# Editing a nanobody against an HTH gntR-type domain-containing protein

The target was an HTH gntR-type domain-containing protein from Rhodobacterales: MVQRAKSLTTQVFEELLDDIVLGRRASGTMLSEKAVSQEFGTSKTPVREAFVQLQGLGLVDVLPQRGCLVFSPTVEQVRHLSEMRVILECAAMELAMERAGPATIKALRKHYDRMESRMEAGKHTEFGREDNAFHRVFFEHAGNPALIEAHGLFAPRLQALRTNLQSSDGYLLSKAQADHLAIIEGLENADMDAATTALKKHVSRMIDKYETEGVLLSSATG

The starting binder was this nanobody, numbered sequentially and not by an antibody scheme: QVQLQESGGGLVQAGGSLRLSCAASGSISPPYLVDWDRQAPGKQRELVATILVNGRTNYADSVKGRFTISRDNAKNTVYLQMNSLKPEDTAVYYCNAYEKDMGGTISGYWGQGTQVTVSS

The two are predicted to dock like this:
């Protein structure tokens, strides 16, 4: 079977994925096959196929006779996703330090410095991109492609959650940087317990913010 | 297996209020998404209000500010409070619910409807 470089389904999927994780299609938005196919200039078939792929990543839910709902989790679901992030990222951190410790620390410090620069310049979106890259370092250096695949099932949802909770509060960015530095210093001192404790604290801030925002979001009408 | 029962409909004068209830029997707890739809005689069914499992709500423009959707999770019941009713609100009102199981499968359930009649 001969395959083309990039199918219409793949093109639609990638564009919608970016839209969701970058917040251009907000949580709780209802998508239709008709509207999306008109937007992309395609038939409904590649759109339907892309929706199935996005549903496999948990980024949308196809509701029969209603439409395609962009990921809209409860606080409990955010907590469960965050617990899985900690499990996978701690494992990746241990493997990365065992297999490529100096390269891991060098890459972490590079992204840390870039995040400092973005924060000082008020470039919050670019800070977020470097934050994602910082946490990917562990998986990139863990030497286990299966771990990367497992993380890939959760990472887009975690990115979408961070984007949808976006705040102009620079205090949260400075606290994130304090956590990032604590992780790096723990690893430099060969103190895995300190590093993983700092990572757990770092992740818990997203849960805390979602609990606060979730209460505010639910109060609009009852 | 899951069944939805609407209640609270009836005859009311323009400017009056009604509260519709949608009670679920079975193990929907909490429903992933609940809609109230309505259909007037000879017209297309239209979405009136939505409540998501995370508490977000959405309303049709024609009812914004007059209708409020809410839920009581302890009673597994969703409500539609309808204030400042107008004759054009006359319709059969349907409750529809979607459940998402642990495997991510979406199942839809549709109620039988309750008549609301607003006299001028």

Every structure and binding outcome below is a prediction from a modeled interface, and none was measured.

## V53A

Introducing V53A into the binder's CDR2 produced no shift in predicted binding. Valine had only grazed target T74, and alanine did the same, while the neighboring binder residue N54 gained a hydrogen bond to the backbone of target P73. The two methyl groups that were removed had apparently contributed little. The starting sequence remained the best design so far.

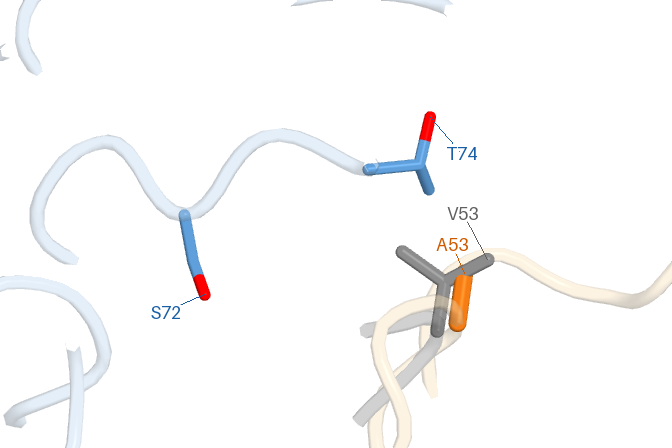
V53A near target S72 and T74, with the old side chain in gray, the new one in orange and target residues in blue. These views use one predicted model apiece and draw its polar contacts as dashes; the text follows the consensus of the predictions, so the two can differ.

## D35A

The D35A variant, edited in CDR1, showed a gain in predicted binding over the best design so far. Aspartate had packed against target R66 and formed a salt bridge with it, whereas alanine made only marginal contact. The arginine found other partners on the binder: a salt bridge with framework D37 and a hydrogen bond with N96. Its hydrogen bond with binder T50 disappeared, as did the packing of binder K100 against target D61.

Arginine is long and flexible, and the smaller side chain may have let it settle into a more favorable polar arrangement. Removing a salt bridge can help when another is available to replace it. D35A was carried forward.

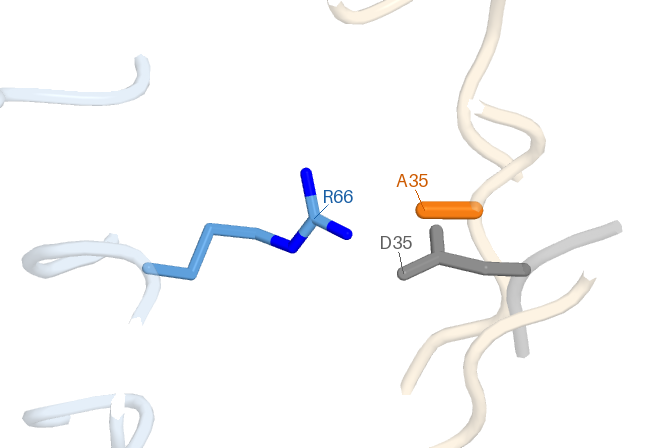
D35A beside target R66.

## Y98P and K100S

The variant carrying Y98P and K100S, both in CDR3, lost a great deal of predicted affinity. Tyrosine had lain against target L63, P64 and R66 and hydrogen-bonded to the backbone of P64, while lysine had formed a salt bridge with target D61. The variant could not be placed on the target with confidence, so its contacts were unknown.

Proline lacks the aromatic ring and constrains the backbone, and serine lacks the charge and reach of lysine. Either edit could have been damaging, and their effects could not be separated. Neither was kept.

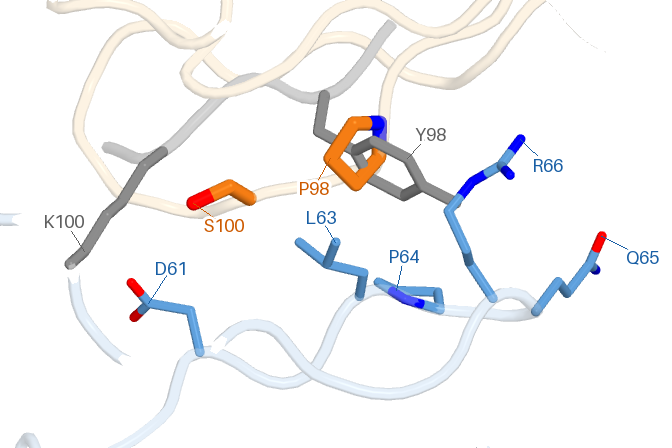
Y98P and K100S laid onto the earlier design's pose, with target D61, L63, P64, Q65 and R66.

## Y32L

Introducing Y32L into CDR1 improved predicted binding. Tyrosine had packed against target D61 and L69 and hydrogen-bonded to D61. Leucine gave up the hydrogen bond but kept both packing contacts, and binder V53 now rested against target T74.

The hydroxyl was evidently dispensable. A smaller aliphatic side chain may have fitted these target strands better, letting CDR2 sit closer as well. Y32L joined D35A in the best design so far.

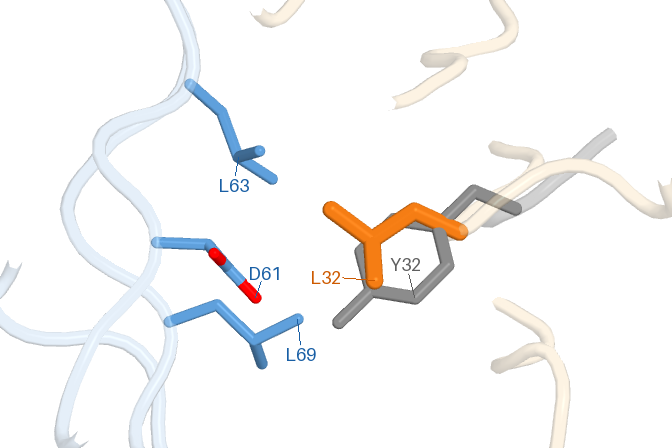
Y32L with target D61, L63 and L69.

## Y98S

For the Y98S variant, the result was a loss of predicted binding relative to the best design so far. Serine retained contact with target L63, but lost the tyrosine's packing against P64 and R66 and its hydrogen bond to the P64 backbone.

Other binder residues adjusted: N96 packed against target R66, I106 against P64, and W110 exchanged its packing on Q65 for a hydrogen bond. These contacts apparently could not replace the ring. Serine also has a hydroxyl, but holds it much closer to the main chain. Y98 was retained.

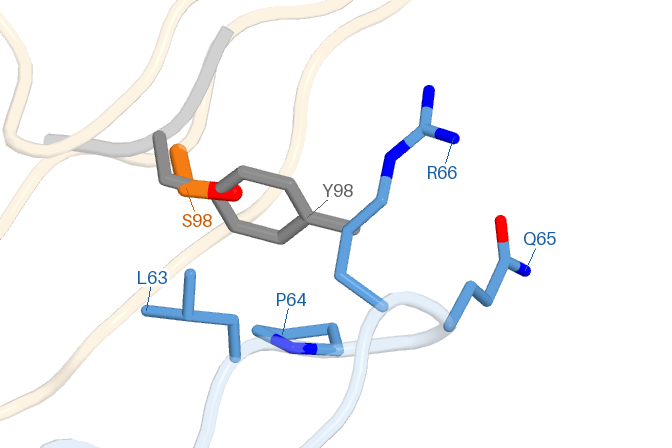
Y98S with target L63, P64, Q65 and R66.

## N54Y and Y59L

With N54Y and Y59L in CDR2, the binder's predicted affinity fell sharply. Asparagine had packed against target T74 and hydrogen-bonded to S72 and to the backbone of S72 and P73. Tyrosine instead packed against T74 and V75 and bonded to the V75 backbone. Binder position 59 made no lasting contact with the target as either residue.

A small amide is well suited to the exposed backbone of a loop, so the loss of its hydrogen bonds was a plausible cause. Y59L could also have disturbed the nanobody itself, however. Both edits were discarded.

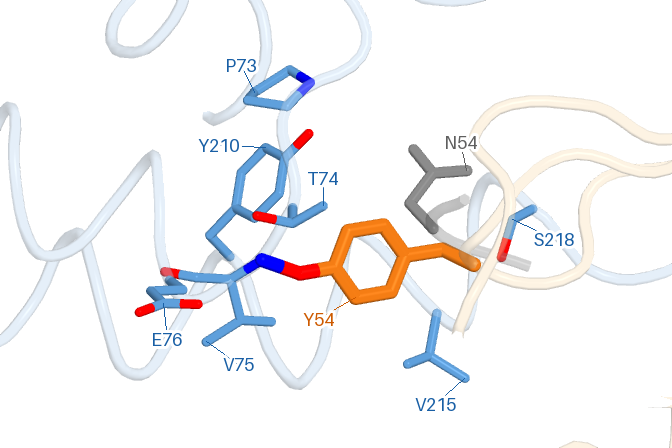
N54Y with target P73, T74, V75, E76, Y210, V215 and S218.

## Y98M

Introducing Y98M brought a decline in predicted binding. Methionine packed against target P64 alone, without the tyrosine's contacts to L63 and R66 or its backbone hydrogen bond. Binder W110 also lost its packing against target Q65.

Methionine is fairly large and hydrophobic, but offers neither a flat face nor a hydroxyl. Together with the serine result, this suggested that the site needed more than nonpolar bulk or a polar group alone. Tyrosine stayed.

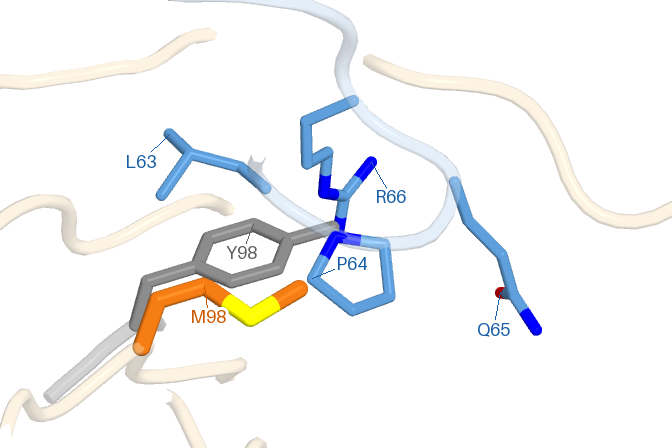
Y98M with target L63, P64, Q65 and R66.

## V53L and R56W

The variant combining V53L and R56W in CDR2 gained in predicted binding over the best design so far. Leucine packed against target T74, as valine had. Arginine had contacted target G28 and A220, with a hydrogen bond to the A220 backbone, whereas tryptophan lay against S27 and L216. Binder N54 lost a hydrogen bond to target S72.

The longer leucine may have filled the space beside T74 more fully, and an uncharged ring may have suited the nonpolar L216. Because the edits came together, neither could be credited alone. Both were carried forward, along with D35A and Y32L.

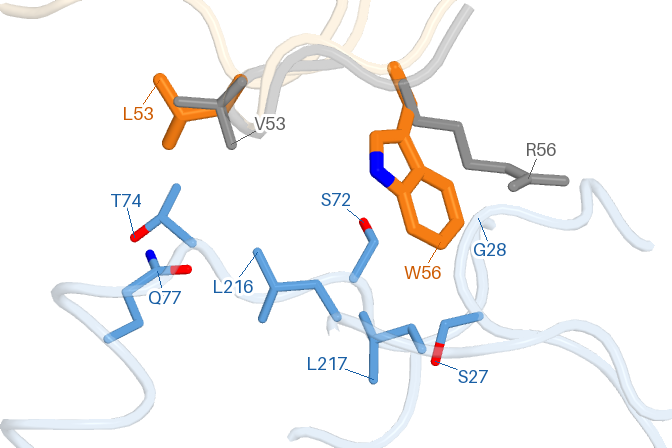
V53L and R56W with target S27, G28, S72, T74, Q77, L216 and L217.

## W56I

The W56I variant kept about the same predicted affinity. Isoleucine only brushed target S27 and S72, where tryptophan had packed against S27 and L216. Binder N54 gained a hydrogen bond to the backbone of target P73.

That bond may have offset the lost packing, or the ring's contacts may have been worth little. In either case, an aromatic residue did not appear essential here. The best design so far kept W56.

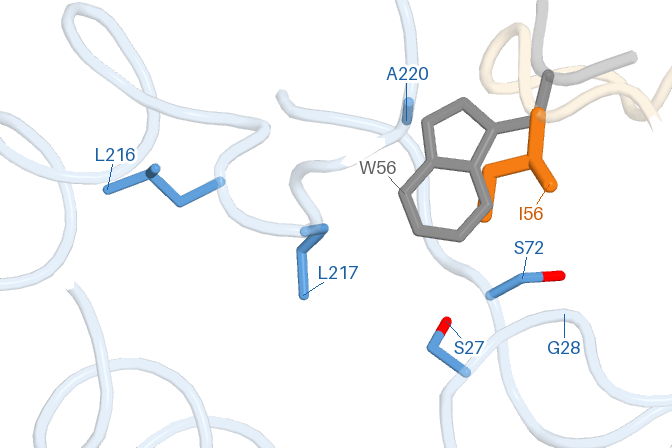
W56I with target S27, G28, S72, L216, L217 and A220.

## L52I and W56I

Introducing L52I together with W56I left predicted binding essentially unchanged. At binder position 52 in CDR2, isoleucine packed against target L69 just as leucine had. I56 made only light contact with target S27, G28 and L216. Binder N54 gained packing against target S72, while W110 lost it against Q65.

Since W56I alone had been neutral, L52I appeared to be tolerated too, as might be expected of two isomers facing a hydrophobic side chain. The pair was not adopted.

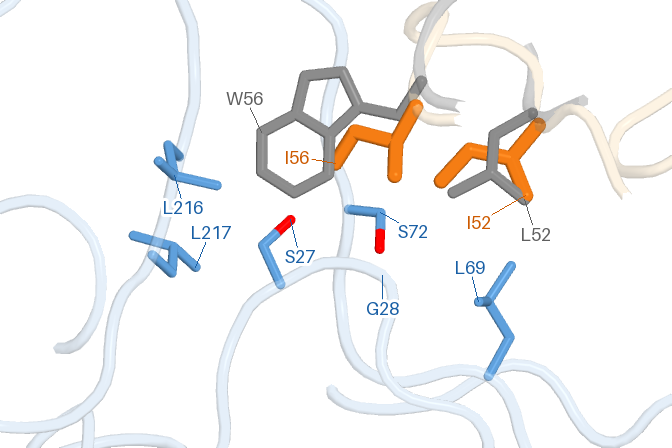
L52I and W56I with target S27, G28, L69, S72, L216 and L217.

## P31L

The P31L variant, edited in CDR1, was on a par with the best design so far in predicted binding. Neither proline nor leucine made sustained contact with the target. Binder W110 lost its packing against target Q65, with no evident cost. Added hydrophobic surface presumably offered little where there was nothing to pack against, and P31 was retained.

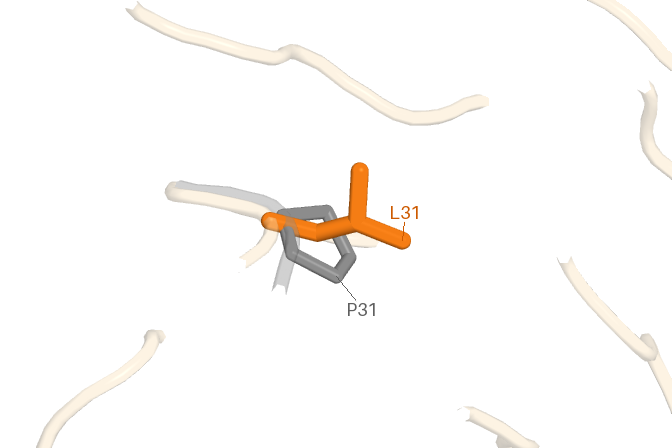
P31L, with no target residue close enough to be drawn.

## L52I and L53S

The variant carrying L52I and L53S lost predicted affinity. Isoleucine again preserved the contact with target L69. Serine, however, only skimmed target S72 and T74, where leucine had packed against T74.

The earlier tolerance of L52I made L53S the likelier cause, although it was not tested alone. Serine may have been too short and polar to cover the threonine as leucine did. Both leucines stayed.

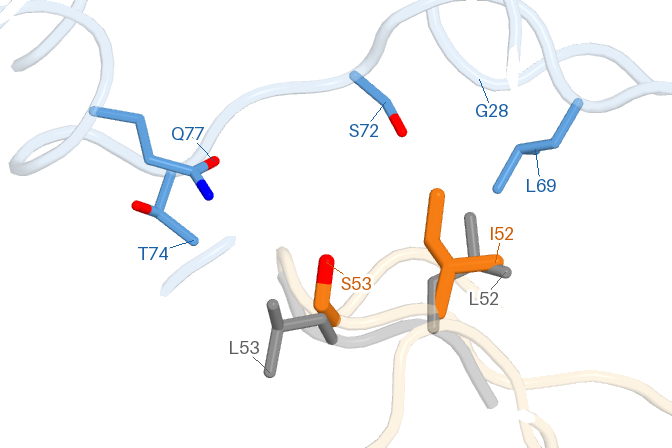
L52I and L53S with target G28, L69, S72, T74 and Q77.

## L32F and L53V

Introducing L32F and L53V caused a steep decline in predicted binding. In the best design so far, binder L32 packed against target D61. Phenylalanine lay against target L63 instead, and binder L33 lost its own contact with L63. Valine at position 53 scarcely reached target T74.

The ring may have displaced its neighbor while the shorter valine loosened the CDR2 contact. Each edit undid part of an earlier successful change, restoring an aromatic residue at 32 and valine at 53, but their shares of the loss were unknown. Neither was kept.

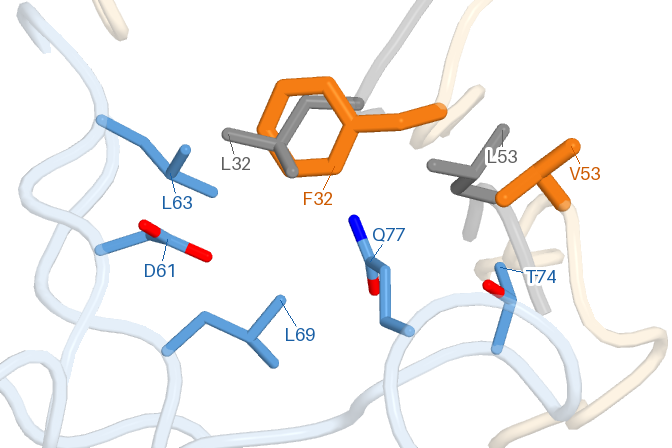
L32F and L53V with target D61, L63, L69, T74 and Q77.

## Y98L

For the Y98L variant, predicted binding fell far below that of the best design so far. Leucine packed only against target L63, losing the contacts with P64 and R66 and the backbone hydrogen bond. Binder W110 again lost its packing against target Q65.

Like serine and methionine, leucine seemed unable to span the patch that tyrosine covered. The same exchange had helped at binder position 32, showing how much an edit depends on its surroundings. Y98 was retained.

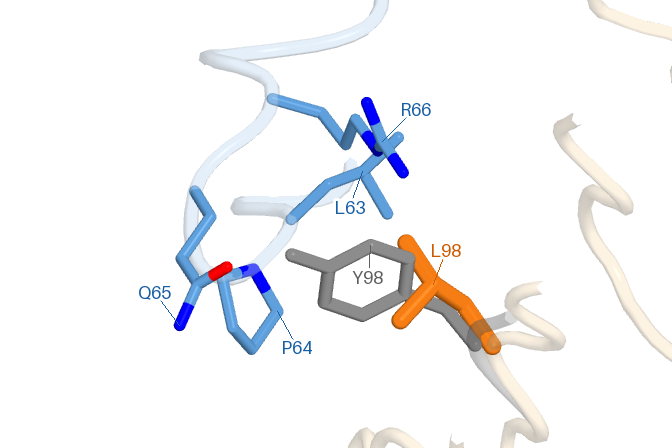
Y98L with target L63, P64, Q65 and R66.

## W56M

The W56M variant held its predicted affinity. Methionine packed against target S27 and L216, as tryptophan had, and also against G28. With tryptophan, isoleucine and methionine performing alike, this position appeared to accept nonpolar side chains of quite different shapes. The edit was not adopted.

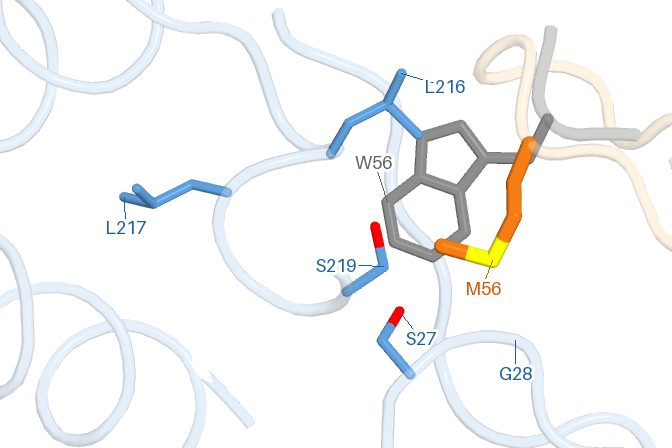
W56M with target S27, G28, L216, L217 and S219.

## The final design

The best design overall carried Y32L, D35A, V53L and R56W. Its predicted binding was far better than that of the starting nanobody, and its interface was modeled with moderate confidence.

Its sequence was: QVQLQESGGGLVQAGGSLRLSCAASGSISPPLLVAWDRQAPGKQRELVATILLNGWTNYADSVKGRFTISRDNAKNTVYLQMNSLKPEDTAVYYCNAYEKDMGGTISGYWGQGTQVTVSS

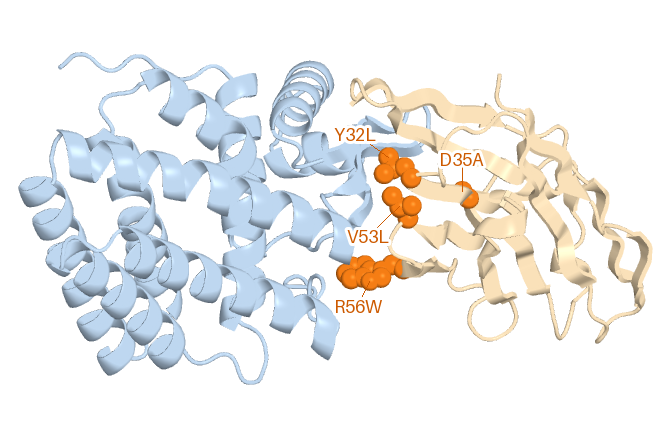
The final complex, with the target in pale blue, the binder in pale orange and the side chains that differ from the start as orange spheres.

## What the target wants from a binder

The predictions favored tyrosine at binder position 98, where it covered target L63, P64 and R66 and bonded to the P64 backbone. Every replacement tried there fared worse. Around target R66, they favored a small alanine at binder position 35, with D37 and N96 supplying the polar contacts. Target D61 and L63 were met by leucines at binder positions 32 and 33, by I106, and by a salt bridge from K100 to D61.

In CDR2, the favored arrangement placed leucine or isoleucine at 52 against target L69, leucine at 53 against T74, and asparagine at 54 beside the S72 backbone. Position 56 accepted several nonpolar residues, and leucine at 31 added nothing.

The predictions argued against replacing Y98, restoring D35 or placing an aromatic residue at 32. On the weaker evidence of paired edits, they also argued against shortening L53, enlarging N54 or removing the charge of K100.